# Designing a minibinder for a DUF4314 protein

The target is a DUF4314 domain-containing protein from Oscillospiraceae, possibly just one domain of it. Its site spans strands and loops, and mixes hydrophobic, polar and charged side chains.

Target sequence: MRVQHYKEEFPAGTRVLLVHMNKDPRPVPDNTKGTVCLVDDIGQIHCFFENGTSHTLIPGVDIFRKL

Starting binder, 94 residues: MSEIERLVERVVEIFPEEDREVAREALEVIARAAERRGFRDFMIRELREAIELLRSPRNRAEGLEMLKGARDYPASALRNFQTFMFRARMRAAQ

This is the structural model for those sequences.
């Protein structure tokens, strides 16, 4: 199941690099590092980013990778 | 009227009258995005919790800002709703 897969791949504490977030009113800047807080029940990855904000990553839509 | 439609109206009523049209439009975009992906039950739970979280004036102000942005960025509307919910929940847990 895709949601469970992301929960297993991105446990809390996982470090990520956000390469690019498109089509968002207040995107996290390119190349901002973050830490995964949780993966929600619809498979979105909630992160706290080093720019001081939290935001949400969508696998297959946003460009990001594990560090 | 569906349960989601009833819940959207309950959320909308939390906002001042001048903001209700934009809130309704945005929540309908968000709800349709969730329903297209088969997340109806998830959206029902989220809307019920949003009613409670929005009793806080700070959450209400942030929620309205999110809803205004969601109308202009429909492709990310569900993401921004969930980002708002996450932030509001974290605040409540402090």

All structures and outcomes here are computed rather than measured, so real binding may differ. Each mutant is made from the best design so far, called the reference, and compared with it. Target residues are always identified as such, and all others belong to the binder.

## 1. Arg87Lys

Would the Arg87Lys mutant be preferred over the starting design for engaging the target?

Prediction: No, the starting design is expected to bind better. Arg87, on helix 5, hydrogen-bonds to the backbone and side chain of target Ser54, despite the like charge of target Arg26 nearby. Lysine only rests against that serine, which suggests that arginine's branched hydrogen-bonding group offers more than charge.

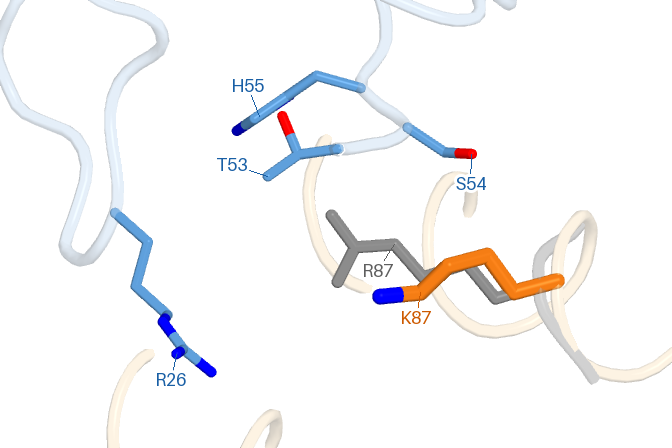
Arg87Lys near target Arg26 and Ser54, with the old side chain gray, the new one orange and target residues blue. Dashes in these pictures mark polar contacts in a single prediction; a bond that most other predictions lack is treated as absent in the text.

## 2. Tyr73Phe

Which better describes Tyr73Phe: a stronger predicted binder than the reference, or a weaker one?

Prediction: Neither; it is modelled to bind equivalently, and tyrosine stays. Either ring at this loop position lies against target Lys23, Asp24 and Pro25, so the hydroxyl seems dispensable.

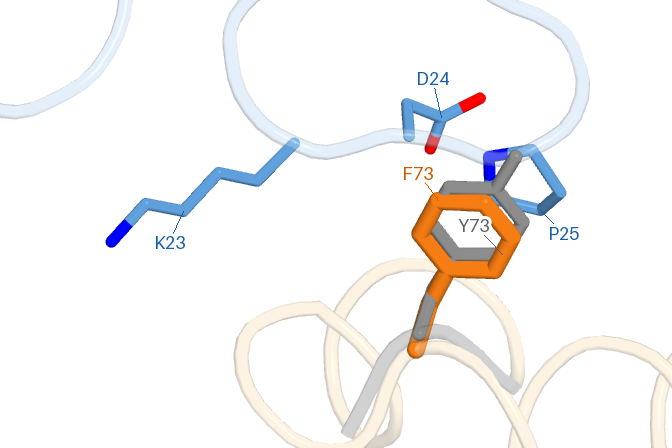
Tyr73Phe beside target Lys23, Asp24 and Pro25.

## 3. Ala75Met and Gln82Arg

Does combining Ala75Met with Gln82Arg weaken or strengthen the predicted association?

Prediction: It weakens it greatly. Ala75, in a loop, grazes target Lys23, while Gln82 on helix 5 brushes target Asp40, Ile42, Gln44 and His46. The mutant cannot be placed reliably on the target. Larger side chains may crowd the interface, but neither swap can be singled out.

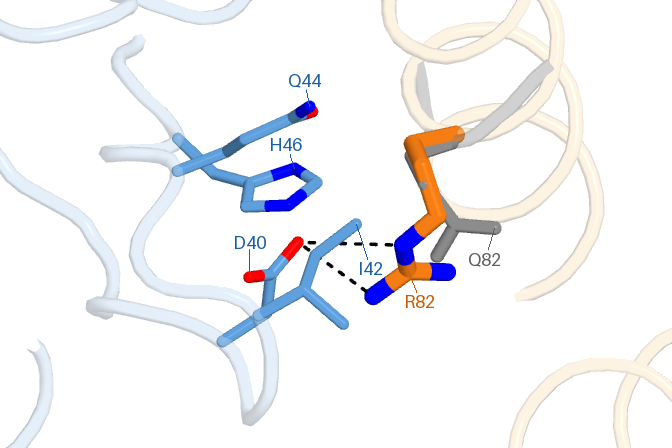
Gln82Arg with target Asp40, Ile42, Gln44 and His46.

## 4. Thr83Asn

Would Thr83Asn be favored over the reference?

Prediction: No, the reference is computed to bind better. Thr83, on helix 5, touches target His55 and hydrogen-bonds to target Thr56. Asparagine keeps the histidine contact but bonds to target Ser54 instead, while Arg87 loses its bonds there. The two side chains may compete for one partner.

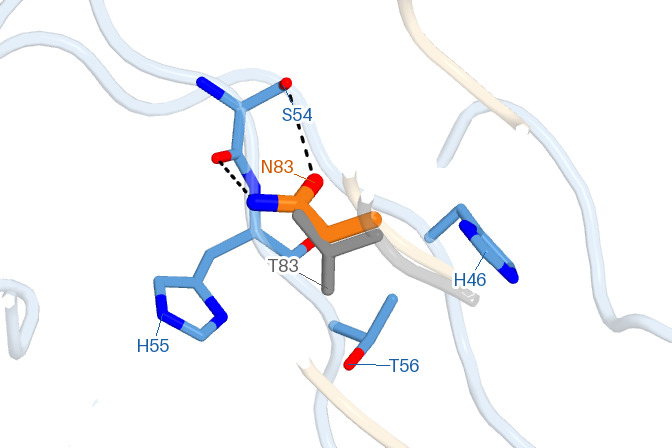
Thr83Asn near target Ser54, His55 and Thr56.

## 5. Ser76Arg

Is Ser76Arg expected to be a stronger binder than the reference, or a weaker one?

Prediction: A much weaker one. Ser76, in a loop, hydrogen-bonds to the backbone of target Lys23. With arginine, no dependable arrangement of the complex emerges. A long, charged side chain plausibly fits badly where a small hydroxyl approaches the target's backbone.

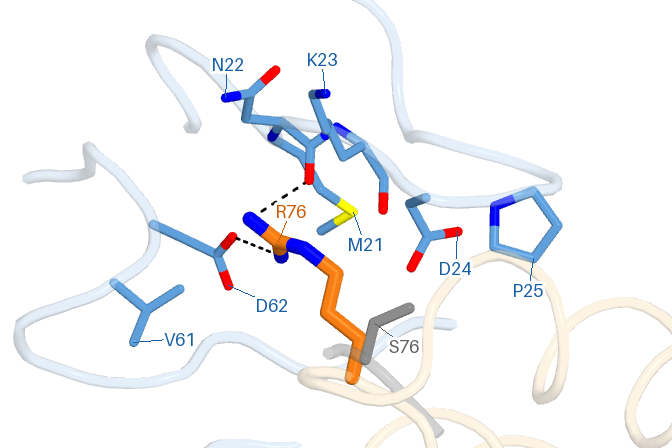
Ser76Arg with target Asn22, Lys23, Asp24 and Asp62.

## 6. Asn80Gln

Does Asn80Gln loosen or tighten the modelled association with the target?

Prediction: It tightens it greatly, and this mutant becomes the reference. Asn80, on helix 5, hydrogen-bonds to target Asp24 and touches target Pro25. Glutamine, one methylene longer, keeps only the proline contact.

Its neighbor Arg79 now meets target His55 and trades packing against target Thr56 for hydrogen bonds to that residue's backbone and side chain. Meanwhile, Thr83 loses its bond to target Thr56, and Arg37 its bond to the backbone of target Ile42. Better seating of Arg79 may help, but these mixed changes do not clearly explain so large a gain.

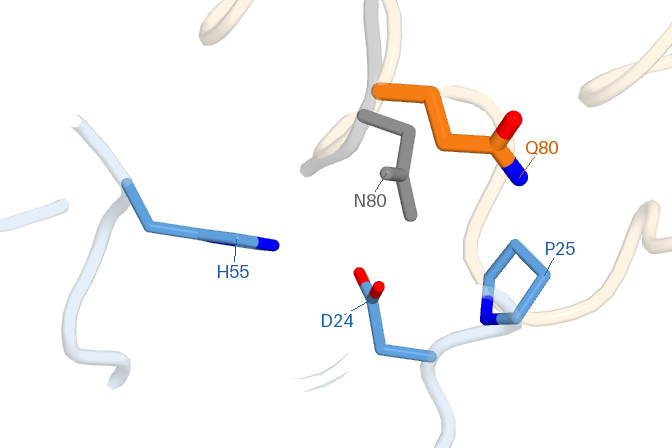
Asn80Gln beside target Asp24, Pro25 and His55.

## 7. Arg87Leu

Would Arg87Leu be preferred over the new reference for engaging the target?

Prediction: No, the reference is expected to bind far better. Leucine touches target Ser54 but cannot reproduce arginine's hydrogen bonds to it. New contacts from Phe86 and Met90 to target Phe48 apparently fail to compensate. As with lysine, the likely cost is those missing bonds.

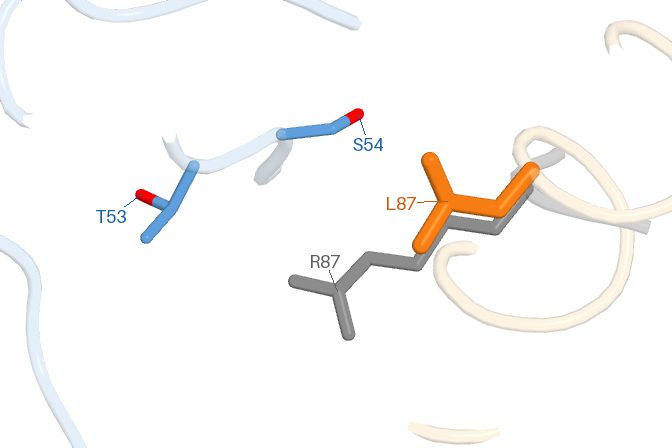
Arg87Leu next to target Thr53 and Ser54.

## 8. Phe39His and Asp72Glu

Which better describes Phe39His with Asp72Glu: a stronger predicted binder, or a weaker one?

Prediction: Neither; it comes out about the same, and the swaps are not kept. On helix 3, histidine leans on target Ile42 as phenylalanine does. Position 72, on helix 4, makes no lasting target contact with either acidic side chain. Both swaps look tolerable here, although opposing effects could be cancelling.

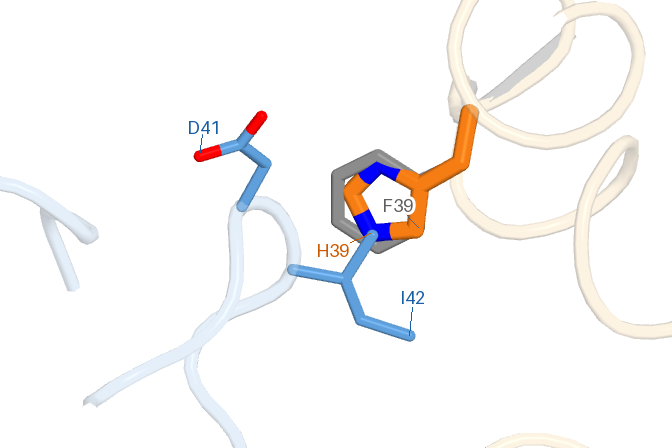
Phe39His with target Asp41 and Ile42.

## 9. Phe86Tyr

Does Phe86Tyr weaken or strengthen the computed association?

Prediction: It weakens it. On helix 5, both rings sit against target Cys37, Leu38, His46 and Ser54. Farther away, Arg79 gives up its hydrogen bonds to target Thr56, and Thr83 bonds there instead. The added hydroxyl may suit this partly hydrophobic patch poorly, though the ring's own contacts reveal no cause.

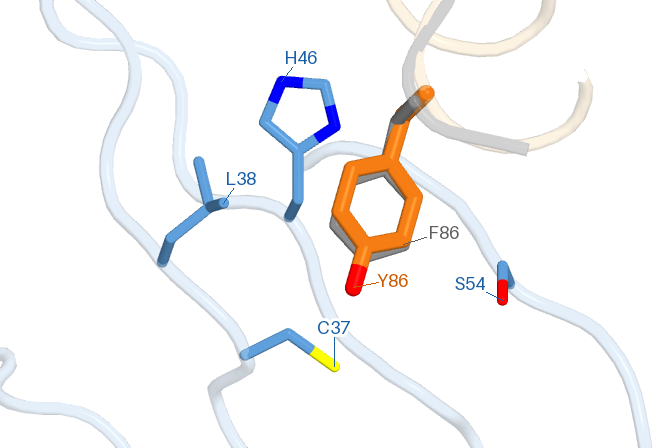
Phe86Tyr among target Cys37, Leu38, His46 and Ser54.

## 10. Leu78Ile and Phe86His

Would a mutant carrying Leu78Ile and Phe86His be favored over the reference?

Prediction: No, the reference is modelled to bind better. Leu78, on helix 5, nestles against target Ile42, which the differently branched isoleucine hardly reaches. His86, smaller and more polar than phenylalanine, keeps target Leu38 and His46 but loses target Cys37 and Ser54. Thinner packing at either position could be responsible.

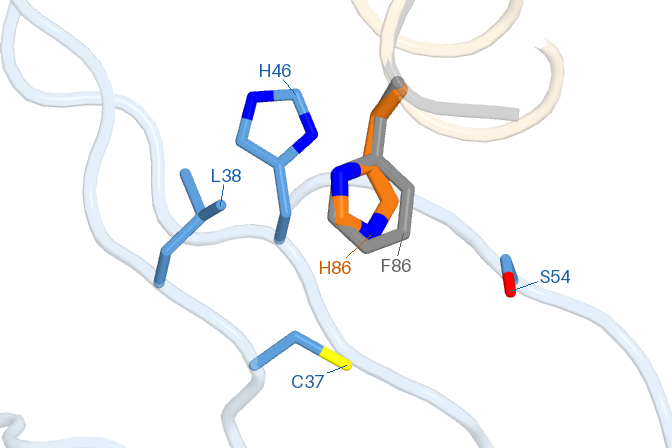
Phe86His with target Cys37, Leu38, His46 and Ser54.

## 11. Leu78Ala

Is Leu78Ala a stronger predicted binder than the reference, or a weaker one?

Prediction: A far weaker one. Alanine loses leucine's contact with target Ile42 and only skims target Gln44. Because this swap comes alone, it offers clearer evidence that position 78 needs enough hydrophobic reach to cover the target's isoleucine.

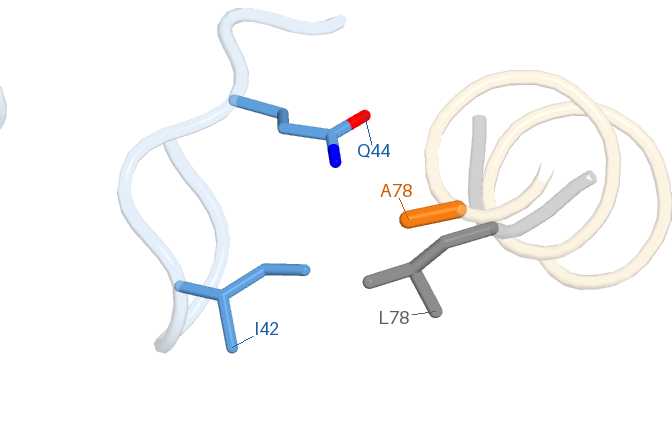
Leu78Ala near target Ile42 and Gln44.

## 12. Phe42Asn and Phe86Glu

Do Phe42Asn and Phe86Glu together weaken or strengthen the expected association?

Prediction: They weaken it severely. Phe42, on helix 3, covers target Asp41 and Ile42, while Phe86 covers the patch around target Leu38. The mutant's placement is too uncertain to show new contacts. Replacing both rings with polar groups probably removes important hydrophobic burial, but each swap's share is unknown.

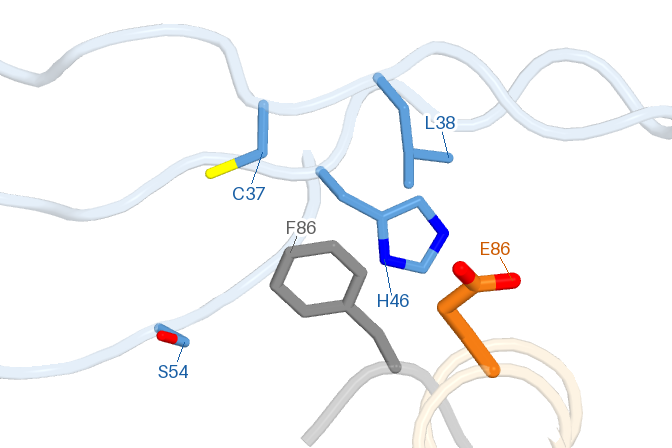
Phe86Glu with target Cys37, Leu38, His46 and Ser54.

## 13. Arg45His

Would Arg45His be preferred over the reference for engaging the target?

Prediction: No, the reference is computed to bind far better. Arg45, on helix 3, forms a salt bridge with target Asp41. Histidine is shorter and mostly uncharged at neutral pH, and it finds no consistent partner. The lost charge pair is the likely explanation.

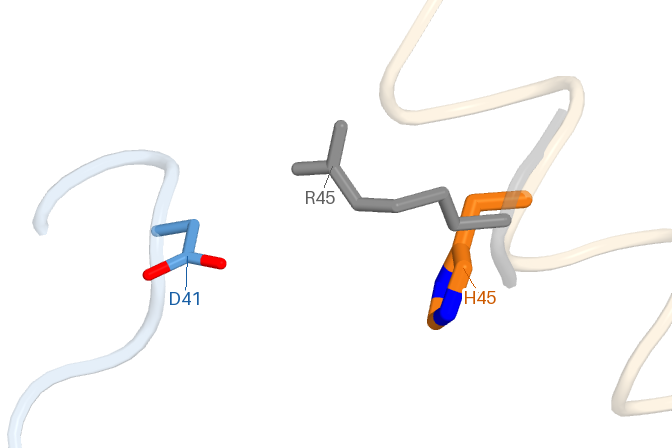
Arg45His and target Asp41.

## 14. Met66Trp and Asp72Glu

Which better describes Met66Trp with Asp72Glu: a stronger modelled binder, or a weaker one?

Prediction: A stronger one, and both swaps enter the reference. Neither original residue, both on helix 4, contacts the target consistently. Now the broad ring of Trp66 reaches target His55, and Glu72 grazes target Pro25. Nearby, Gln80 gains a hydrogen bond to target Asp24. Arg79 gains one to the backbone of target Lys23 but loses its bond to the side chain of target Thr56.

The added aromatic surface is a plausible cause, although no mutant tests tryptophan alone.

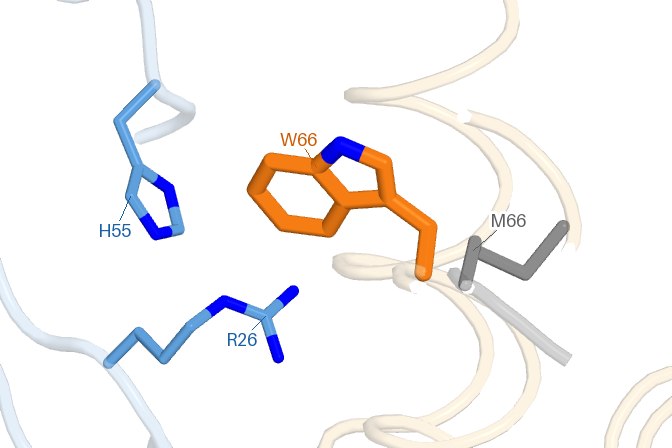
Met66Trp beside target Arg26 and His55.

## 15. Arg79Thr and Thr83Tyr

Does pairing Arg79Thr with Thr83Tyr loosen or tighten the predicted association?

Prediction: It loosens it greatly. From helix 5, Arg79 forms salt bridges with target Asp24 and Asp62, bonds to the backbone of target Asn22, Lys23 and Thr56, and lies against target Met21, His55 and Ile58. Thr83 also engages target His55 and Thr56.

The mutant yields no trustworthy bound structure. Threonine lacks the length and charge for arginine's network, and tyrosine may add crowding, but their effects cannot be separated.

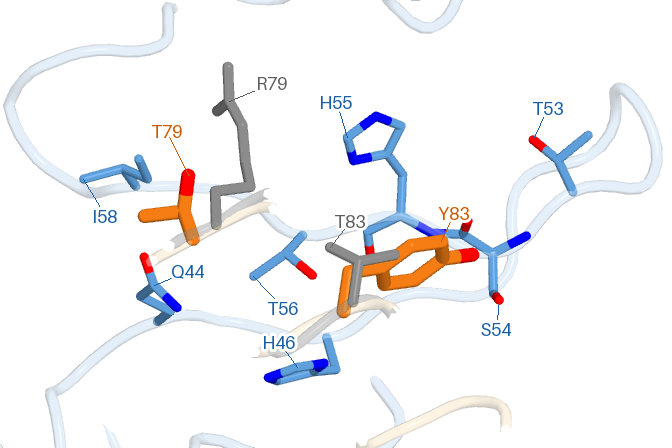
Arg79Thr and Thr83Tyr laid onto the reference's pose, with target Gln44, His55, Thr56 and Ile58.

## 16. Phe42Met

Would Phe42Met be favored over the reference?

Prediction: No, the reference is expected to bind much better. Where phenylalanine covers target Asp41 and Ile42, methionine only brushes the isoleucine, and the contacts of Arg79 shift too. Hydrophobic character alone seems insufficient here without the ring's broad, rigid shape.

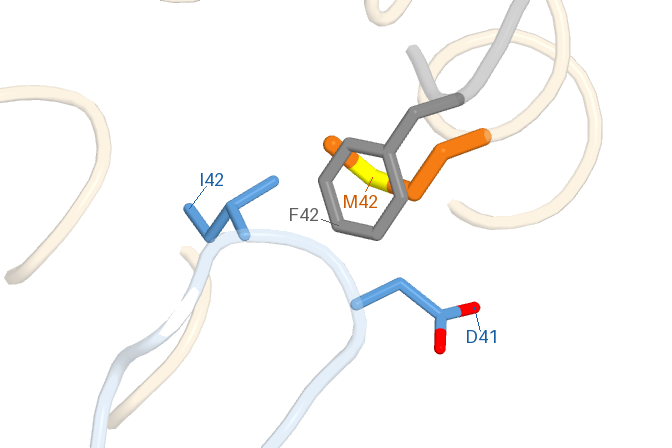
Phe42Met near target Asp41 and Ile42.

## 17. Phe39His

Is Phe39His, made alone in the current reference, a stronger predicted binder or a weaker one?

Prediction: A far weaker one. Histidine preserves phenylalanine's contact with target Ile42, yet Trp66 leaves target His55 and Gln80 loses its bond to target Asp24.

Mutant 8 tolerates this swap and differs from the present mutant only in lacking Trp66. Perhaps histidine shifts the binder in a way the tryptophan cannot accommodate. A swap's effect can depend on the rest of the sequence.

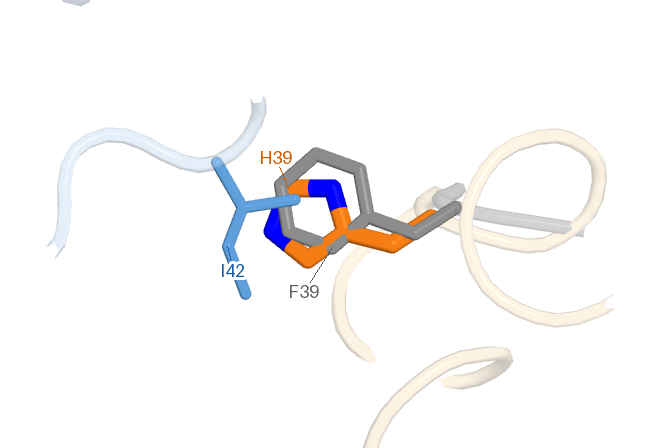
Phe39His beside target Ile42.

## 18. Gln82Gly

Does Gln82Gly weaken or strengthen the computed association?

Prediction: It strengthens it, and glycine is kept. Gln82 makes only glancing contact with target Asp40, Ile42, Gln44 and His46, and glycine just skims the last two. Phe86 regains contact with target Ser54, while Arg79 loses its bond to the backbone of target Thr56. Removing the side chain may let helix 5 settle more comfortably, a reading that fits mutant 3, with its bulky Arg82, but remains unproven.

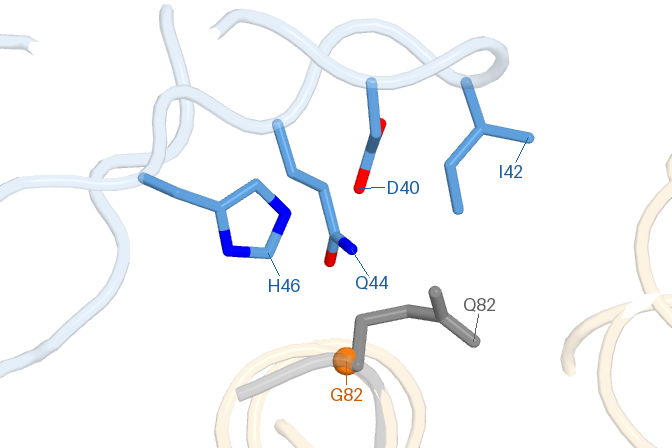
Gln82Gly with target Asp40, Ile42, Gln44 and His46.

## What this target wants from a binder

The best design overall carries Met66Trp, Asp72Glu, Asn80Gln and Gln82Gly. It is predicted to bind far better than the start, with a confidently modelled interface.

Final sequence: MSEIERLVERVVEIFPEEDREVAREALEVIARAAERRGFRDFMIRELREAIELLRSPRNRAEGLEWLKGAREYPASALRQFGTFMFRARMRAAQ

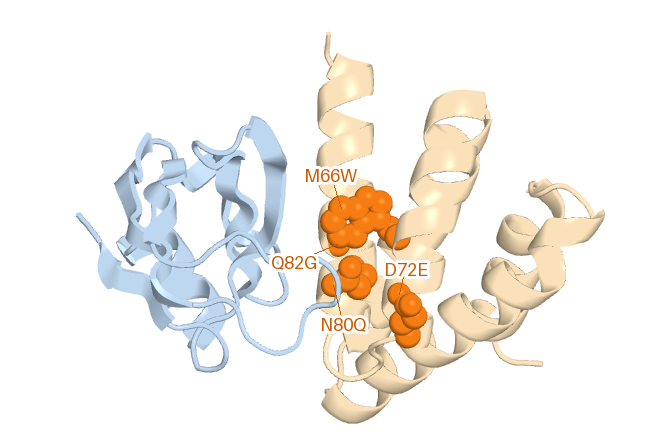
The final complex, with the target pale blue, the binder pale orange and side chains that differ from the start as orange spheres.

The predictions favor well-shaped hydrophobic cover: Phe39, Phe42 and Leu78 around target Ile42, and Phe86 over target Cys37, Leu38 and His46. Either tyrosine or phenylalanine serves at position 73, and Trp66, introduced with Glu72, extends the interface at target Arg26 and His55.

For polar contacts, they favor arginine at position 45 for target Asp41, at 79 for target Asp24 and Asp62, and at 87 for target Ser54. Alongside these, they prefer the small hydroxyl side chains of Ser76 and Thr83, glutamine at 80 and glycine at 82.

They disfavor replacing those arginines, trimming the hydrophobic side chains or making them more polar, and adding bulk at position 76 or, less certainly, at 82 and 83.